The surface that this nanobody covers on its target, a bacterial protein containing a desulfoferrodoxin ferrous iron-binding domain, is formed by neighbouring strands, adjoining loops and a small piece of helix.

Target sequence: MKRRGFLQTGLVAAGAALALPVRTFGADCADMAGGLYYTVESPGRWAAKAAGHAPNVSVRSGADGAILQVVTGHEMKPFEHYIIKHVVLNDRFRFVSETMFDPTSGKAPVSEFHVGNYRGKLYVLSVCNKHDTWLKEVDLT

Starting nanobody: DVQLVESGGGLVQPGGSLRLSCAASESISSVKFIAWYRQGPGEQRELVAVILKSGSTDYADSVKGRFTISRDNAKNMVYLLMSNLRPEDTAVYYCNRNLSGPWGQGTQVTVSS

This is the structural model for those sequences.
């Protein structure tokens, strides 16, 4: 009985390390939030930056289907600190559309995406040149 | 949380002007952006104009050159100056902030010949 407890101490440390880093890679997008990309719910190292970096998305119906209107409440300092682009991905994280911003234009980072009759989840990205990629999920049902 | 209340709507003839007001319950100096939206009869809300904390703006194509958004941080106010109004500008107008809160009651603008 005491031999079992003595031997088991070494095994516990090894098992935990293997379970965490490998199991979620590539299979679960939620494990990447707060590291690869950032959300309001998982801002990672950018916890104080969510309000100015997460895209704000509103959805309306147009003649040819759904329209996304996207705003990032972020300053546009030419090439120093600005929003590079907005990107729309489908529910498999594949590219749908993007809007590249010109930080010298004096305009706010606002975009519009016509996504047709798409149903289900879309992911809207807001990409900052200093503070990485921010994601907002939108559900068109 | 900052509460926003819309006012200044009314009945206007085509070609007329109105100034809408968005009054904030607290300081707006740190608010990242404030935007005007509108909802016409039988339509969903659409973005009309945006102003950032920095003062940068953008507008929907349908209102460019006719509408001007501005902010007065000292008065905690955001304005939408609407000029050369058209019947298709008839809508309930709403203001909202970058953190998205509940929509206010809005203010009705009616442009009729």
């Amino acid at each position: 009985m005491k031999r079992r407890g003595f031997l088991q101490t070494g095994l516990v440390a090894a098992g935990a390390a293997l379970a965490l880093p490998v199991r979620t890679f590539g299979a679960d997008c939620a494990d990447m939030a707060g590291g690869l990309y950032y959300t309001v719910e998982s801002p990672g190292r950018w916890a104080a930056k969510a309000a100015g970096h997460a895209p704000n998305v509103s959805v309306r119906s147009g003649a040819d289907g759904a329209i996304l209107q996207v705003v990032t409440g972020h300053e546009m300092k030419p090439f120093e600190h600005y929003i590079i682009k907005h990107v729309v991905l489908n529910d498999r994280f594949r590219f749908v559309s993007e809007t590249m911003f010109d930080p010298t234009s004096g305009k706010a980072p606002v975009s519009e995406f016509h996504v047709g009759n798409y149903r289900g989840k879309l992911y809207v990205l807001s990409v900052c040149n200093k503070h990485d990629t921010w994601l907002k999920e939108v559900d068109l049902t | 949380d900052v509460q926003l209340v819309e006012s200044g709507g009314g009945l206007v003839q085509p070609g007329g002007s109105l100034r809408l007001s968005c009054a904030a319950s607290e300081s707006i100096s740190s608010v990242k952006f404030i935007a005007w939206y509108r909802q016409g009869p039988g339509e969903q809300r659409e973005l009309v104009a945006v102003i950032l904390k920095s003062g940068s703006t953008d507008y929907a194509d349908s209102v460019k050159g006719r509408f001007t958004i501005s902010r007065d941080n000292a008065k905690n106010m955001v304005y939408l100056l609407m000029s050369n109004l058209r019947p298709e500008d008839t809508a309930v107008y709403y203001c909202n902030r970058n953190l998205s809160g509940p929509w206010g009651q809005g203010t009705q603008v009616t442009v009729s010949s």

Numbering is sequential along each chain and follows no antibody scheme. All structures and outcomes are computed, and none is measured experimentally. Each variant is built on the best design so far, the incumbent, and replaces it only by improving on it. Mutated positions always belong to the binder.

With proline in place of Asp58 and aspartate in place of Ser100, the binder is predicted to grip the target far more loosely than the starting design does. In CDR2, Pro58 keeps the contact with target Val110 and adds Ala108, while Asp100 in CDR3 forms a new salt bridge to target Lys136. However, binder Thr57 loses its backbone hydrogen bond to target Ala108, possibly because proline constrains the adjacent main chain.

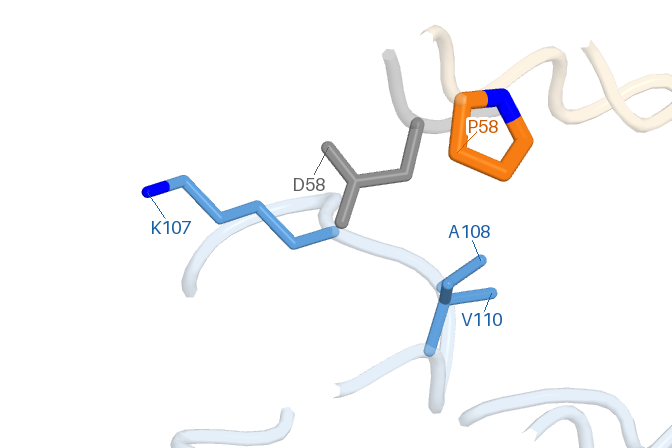
Proline in place of Asp58 near target Lys107, Ala108 and Val110, with the old side chain gray, the new one orange and target residues blue. In every panel, a dashed line is a polar contact in that particular model; the description keeps to bonds found in a majority of the models.

Swapping in isoleucine in place of Val50 and glutamine in place of Ser100 leaves a much weaker predicted binder. Ile50 in CDR2 meets target Val71 and Val110 as valine does, and Gln100 newly reaches target Val57 and Ser58. Binder Phe33 loses target Gly73 and binder Glu46 no longer rests against target Arg60, suggesting that added bulk shifts the fit.

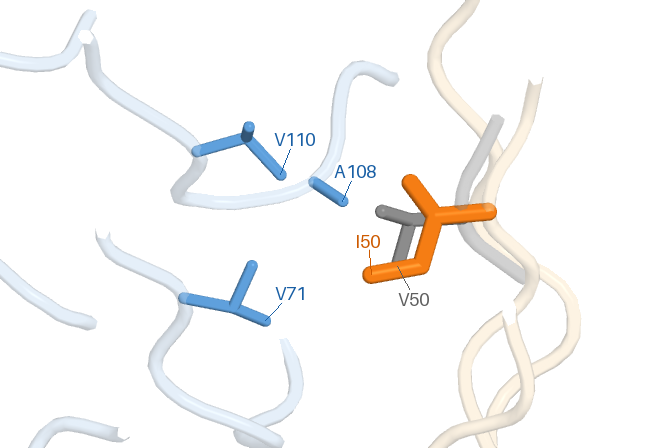
Isoleucine in place of Val50, with target Val71, Ala108 and Val110.

The computed call for asparagine in place of Phe33 and valine in place of Leu52 is a large loss. In the incumbent, Phe33 of CDR1 covers target Asn56, Val71 and Gly73, and Leu52 of CDR2 touches target Gly73 and Ala108. The variant cannot be placed reliably, perhaps because shrinking both side chains removes too much nonpolar surface.

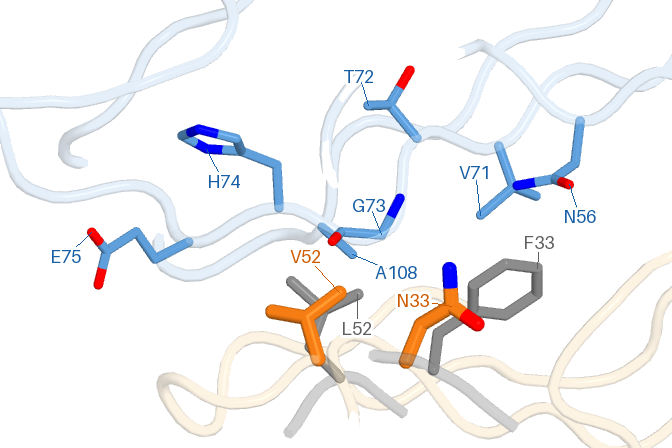
Asparagine in place of Phe33 and valine in place of Leu52, with target Asn56, Val71 to Glu75 and Ala108.

Once asparagine stands in place of Asp58, the binder is expected to grip more tightly, and this variant becomes the incumbent. Asn58 retains target Val110 and adds a hydrogen bond to the backbone of target Ala108. The likely reason is that an amide, similar in size to a carboxylate, can donate to a backbone carbonyl where the charged group cannot.

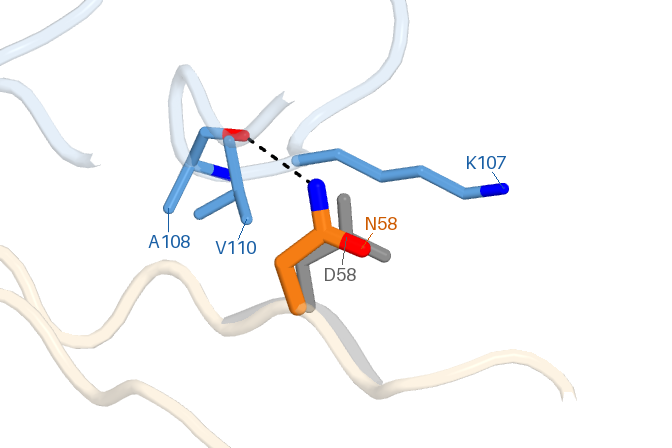
Asparagine in place of Asp58, with target Lys107, Ala108 and Val110.

Introducing leucine in place of Lys32 and arginine in place of Phe33 leaves a far weaker binder by prediction. Lys32 in CDR1 lies against target Ala51, Gly52 and Gly73, but the variant has no dependable bound position. A charge at position 33 may suit target Val71 poorly, although neither mutation is isolated.

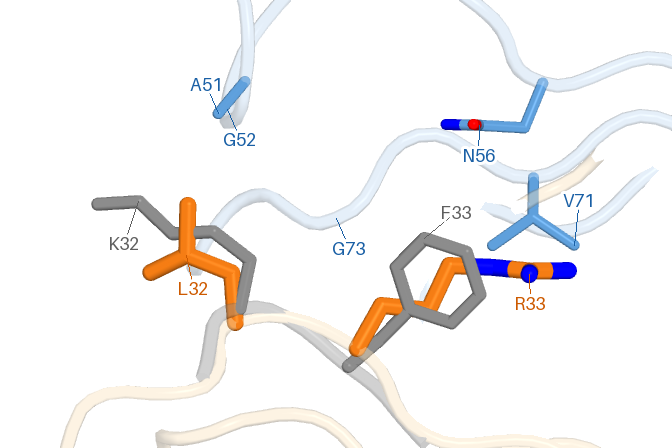
Leucine in place of Lys32 and arginine in place of Phe33, laid onto the earlier design's pose, with target Ala51, Gly52, Asn56, Val71 and Gly73.

For histidine in place of Lys32 and glutamine in place of Phe33, the predicted call is a loss. His32 keeps lysine's contacts and hydrogen-bonds to the backbone of target Gly73. Gln33 retains only Gly73, and binder Val50 loses target Val71 and Val110, suggesting that the ring at position 33 helps hold this nonpolar cluster together.

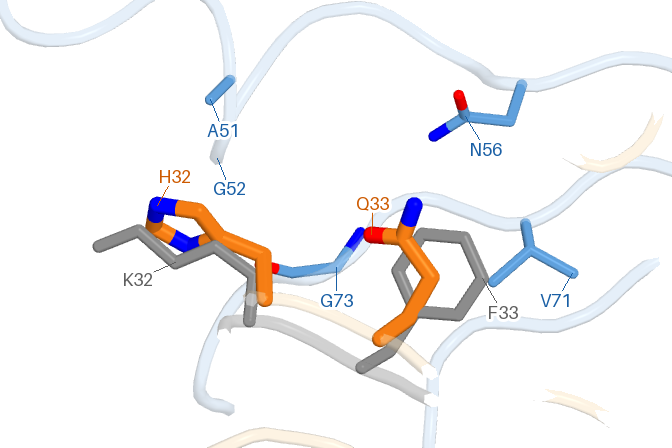
Histidine in place of Lys32 and glutamine in place of Phe33, with target Ala51, Gly52, Asn56, Val71 and Gly73.

With histidine in place of Lys32 and tyrosine in place of Leu99, the modelled grip is much looser. This time His32 makes no lasting contact. Leu99 in CDR3 lies along target Asn56, Val57 and Ser58, whereas Tyr99 reaches only Asn56, so the larger ring may fit this strand badly.

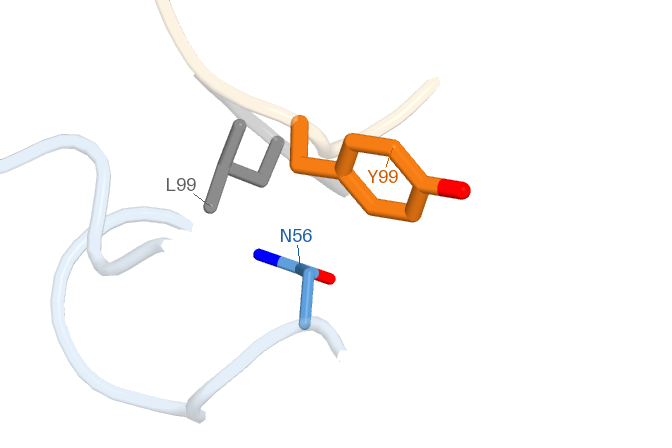
Tyrosine in place of Leu99 near target Asn56, with the old binder laid onto the new pose.

Swapping in methionine in place of Leu52 and histidine in place of Ser56 gives a weaker predicted binder. Met52 adds target Pro109 to leucine's contacts. His56, also in CDR2, trades serine's hydrogen bond to the backbone of target Gly106 for one to target Met76 and touches more of the surface. These additions may not repay the loss of the bond between binder Asn58 and target Ala108.

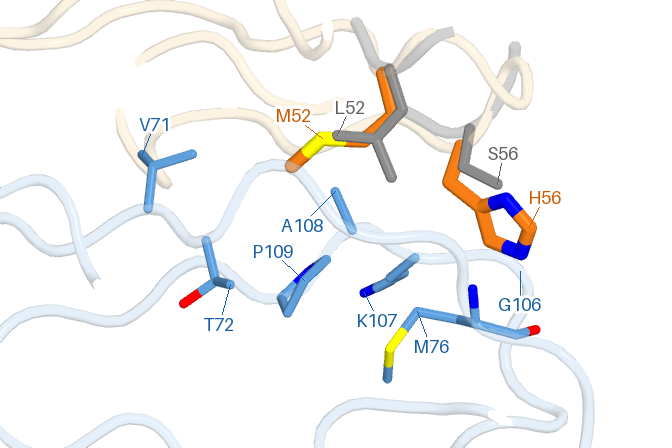
Methionine in place of Leu52 and histidine in place of Ser56, with target Val71, Thr72, Met76 and Gly106 to Pro109.

The computed call for aspartate in place of Phe33 and threonine in place of Leu52 is a large loss. No trustworthy complex emerges, as with the earlier shrinking of this pair. Small polar groups probably cannot replace the nonpolar cover over target Val71, Gly73 and Ala108.

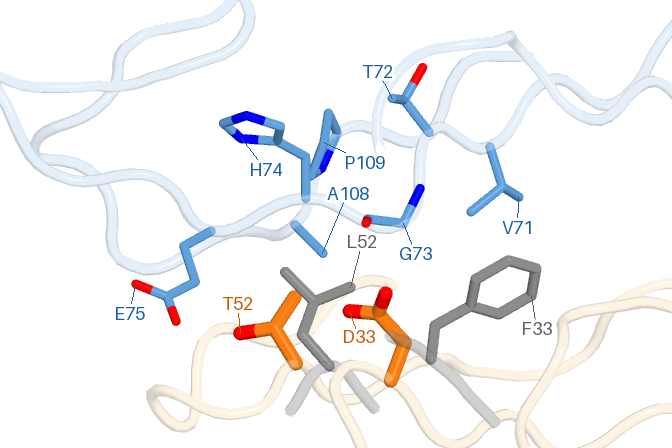
Aspartate in place of Phe33 and threonine in place of Leu52, with target Val71 to Glu75, Ala108 and Pro109.

With tyrosine in place of Phe33 and phenylalanine in place of Asn58, the binder is predicted to hold far more loosely. Tyr33 keeps target Val71 and Gly73 but misses Asn56. Phe58 touches target Val110 and Glu112 but cannot make asparagine's hydrogen bond, and binder Asp61 comes close to the like-charged Glu112. Either effect could contribute.

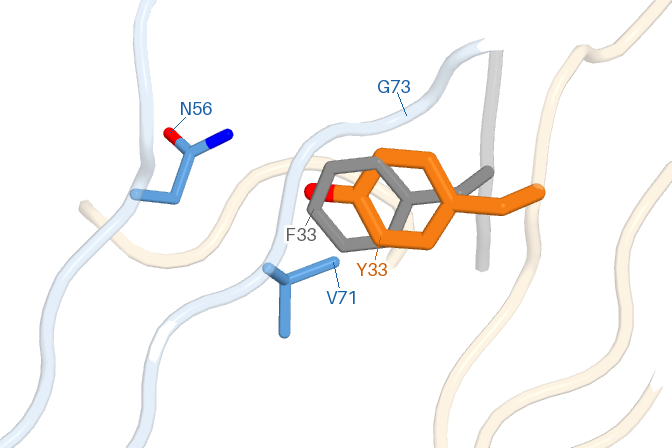
Tyrosine in place of Phe33, with target Asn56, Val71 and Gly73.

Swapping in tyrosine in place of Lys32 leaves the binder much weaker in the prediction. The ring meets the same target residues, Ala51, Gly52 and Gly73, so local contacts do not explain the result. Farther away, the framework's Glu46 and Leu47 lose side-chain contact with target Arg60 and Gln69, respectively.

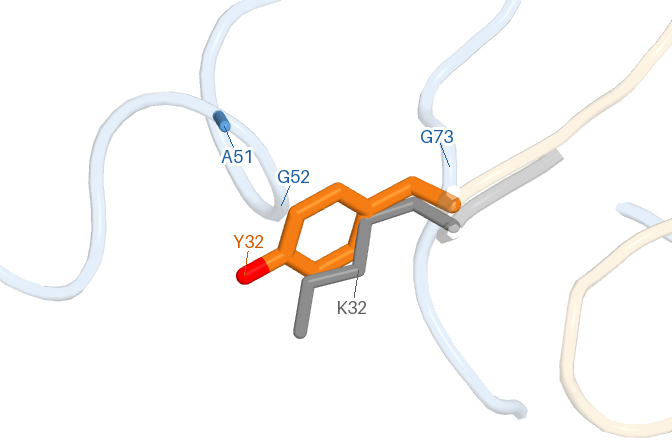
Tyrosine in place of Lys32, with target Ala51, Gly52 and Gly73.

The predicted call for proline in place of Ser54 and isoleucine in place of Leu99 is a large loss. Pro54 rests against target Glu75, which serine only grazes, and Ile99 keeps leucine's contacts. Binder Lys32 loses target Ala51 and binder Ser56 loses its bond to target Gly106, the latter possibly because proline reshapes CDR2.

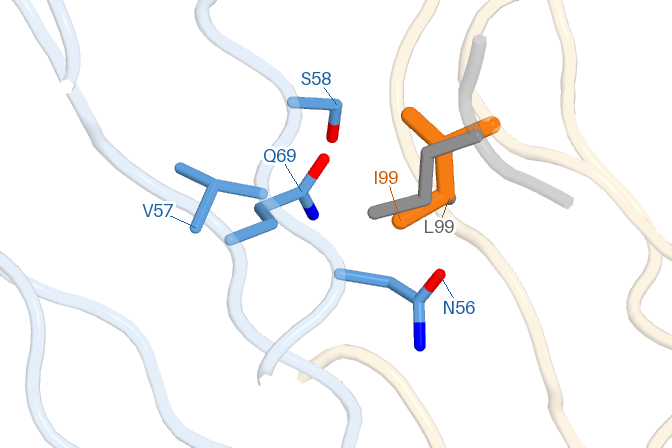
Isoleucine in place of Leu99, with target Asn56, Val57, Ser58 and Gln69.

With tyrosine in place of Phe33 and aspartate in place of Asn98, the expected grip is tighter, and both mutations enter the incumbent. Tyr33 preserves the ring contacts with target Val71 and Gly73 and now hydrogen-bonds to target Asn56. Position 98 in CDR3 stays marginal, brushing target Ala51 instead of Asn56. The new bond is a plausible contributor, but it is absent when Tyr33 accompanies Phe58, so tyrosine alone cannot be credited.

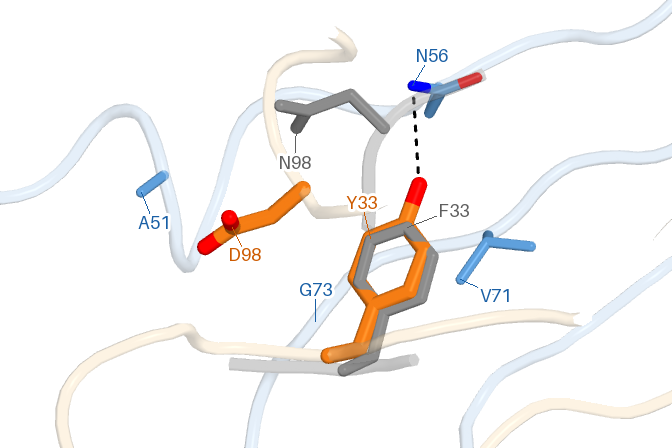
Tyrosine in place of Phe33 and aspartate in place of Asn98, with target Ala51, Asn56, Val71 and Gly73.

Introducing arginine in place of Lys32 and lysine in place of Ser54 leaves an about equally good predicted binder, so the incumbent stays. Arg32 hydrogen-bonds to the backbone of target Ala51 but gives up Gly52 and Gly73, while Lys54 bonds through its own backbone to target Glu75. Binder Gln44 loses a hydrogen bond to target Ser61, and the changes appear to cancel.

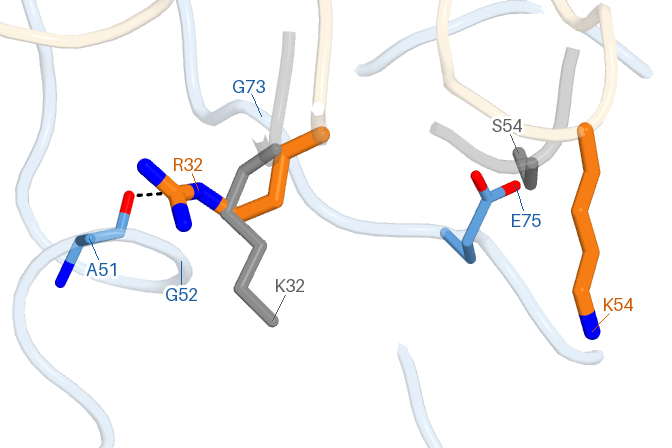
Arginine in place of Lys32 and lysine in place of Ser54, with target Ala51, Gly52, Gly73 and Glu75.

The computed call for serine in place of Val31 and tyrosine in place of Lys32 is a gain, and both are carried forward. Position 31 in CDR1 makes no persistent contact before or after, and Tyr32 covers the same patch as lysine. Binder Tyr33 and Leu99 settle against target Asn56, and binder Arg45 bonds through its backbone to target Gln69. Because Tyr32 alone fares badly earlier, its effect seems to depend on context, perhaps Ser31 or the intervening mutations.

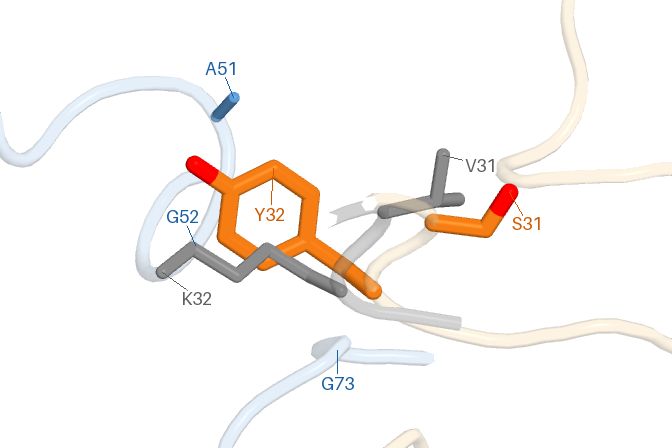
Serine in place of Val31 and tyrosine in place of Lys32, with target Ala51, Gly52 and Gly73.

Once leucine stands in place of Tyr32, the binder is predicted to grip about as tightly as the incumbent, which is retained. Leu32 covers target Ala51, Gly52 and Gly73 too, and binder Tyr33 regains a hydrogen bond to target Asn56. An aromatic ring therefore seems unnecessary at position 32 in this background.

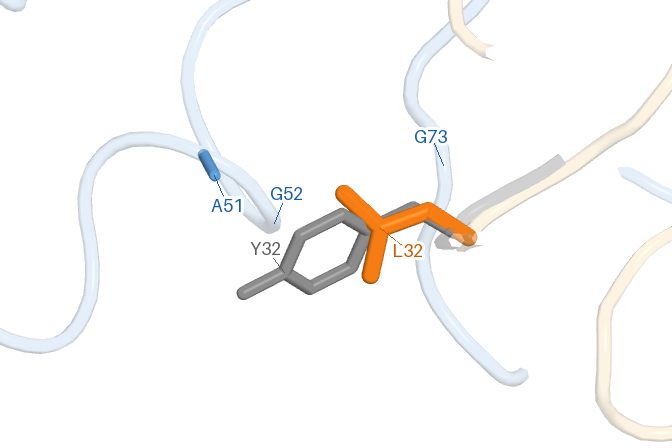
Leucine in place of Tyr32, with target Ala51, Gly52 and Gly73.

The best design overall carries Ser31, Tyr32, Tyr33, Asn58 and Asp98. It is predicted to bind far better than the starting nanobody, with a confidently modelled interface.

Final nanobody: DVQLVESGGGLVQPGGSLRLSCAASESISSSYYIAWYRQGPGEQRELVAVILKSGSTNYADSVKGRFTISRDNAKNMVYLLMSNLRPEDTAVYYCNRDLSGPWGQGTQVTVSS

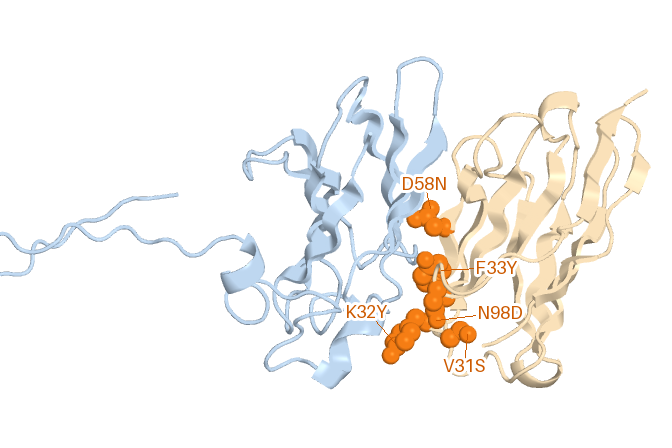
The whole final complex, with the target pale blue, the binder pale orange and side chains that differ from the start as orange spheres.

Against this target, the predictions favor an aromatic ring at binder position 33, with Val50 and Leu52 completing the nonpolar cover over target Val71, Gly73, Ala108 and Val110. They favor asparagine at position 58, the only gain traced to a single mutation, beside the backbone pairing of binder Thr57 with target Ala108. Position 32 accepts tyrosine or leucine over target Ala51, Gly52 and Gly73 when Ser31, Tyr33 and Asp98 are present. Leu99 remains along target Asn56 to Ser58, and framework residues 44 to 47 hold target Arg60, Ser61 and Gln69.

The predictions disfavor nonaromatic polar or charged residues at position 33, smaller side chains at 52, proline in CDR2 and phenylalanine at 58, although each is tested only alongside another mutation. They also give little reward for new peripheral contacts that come at the expense of the central nonpolar patch or the hydrogen bonds to the target's Gly106 to Ala108 backbone.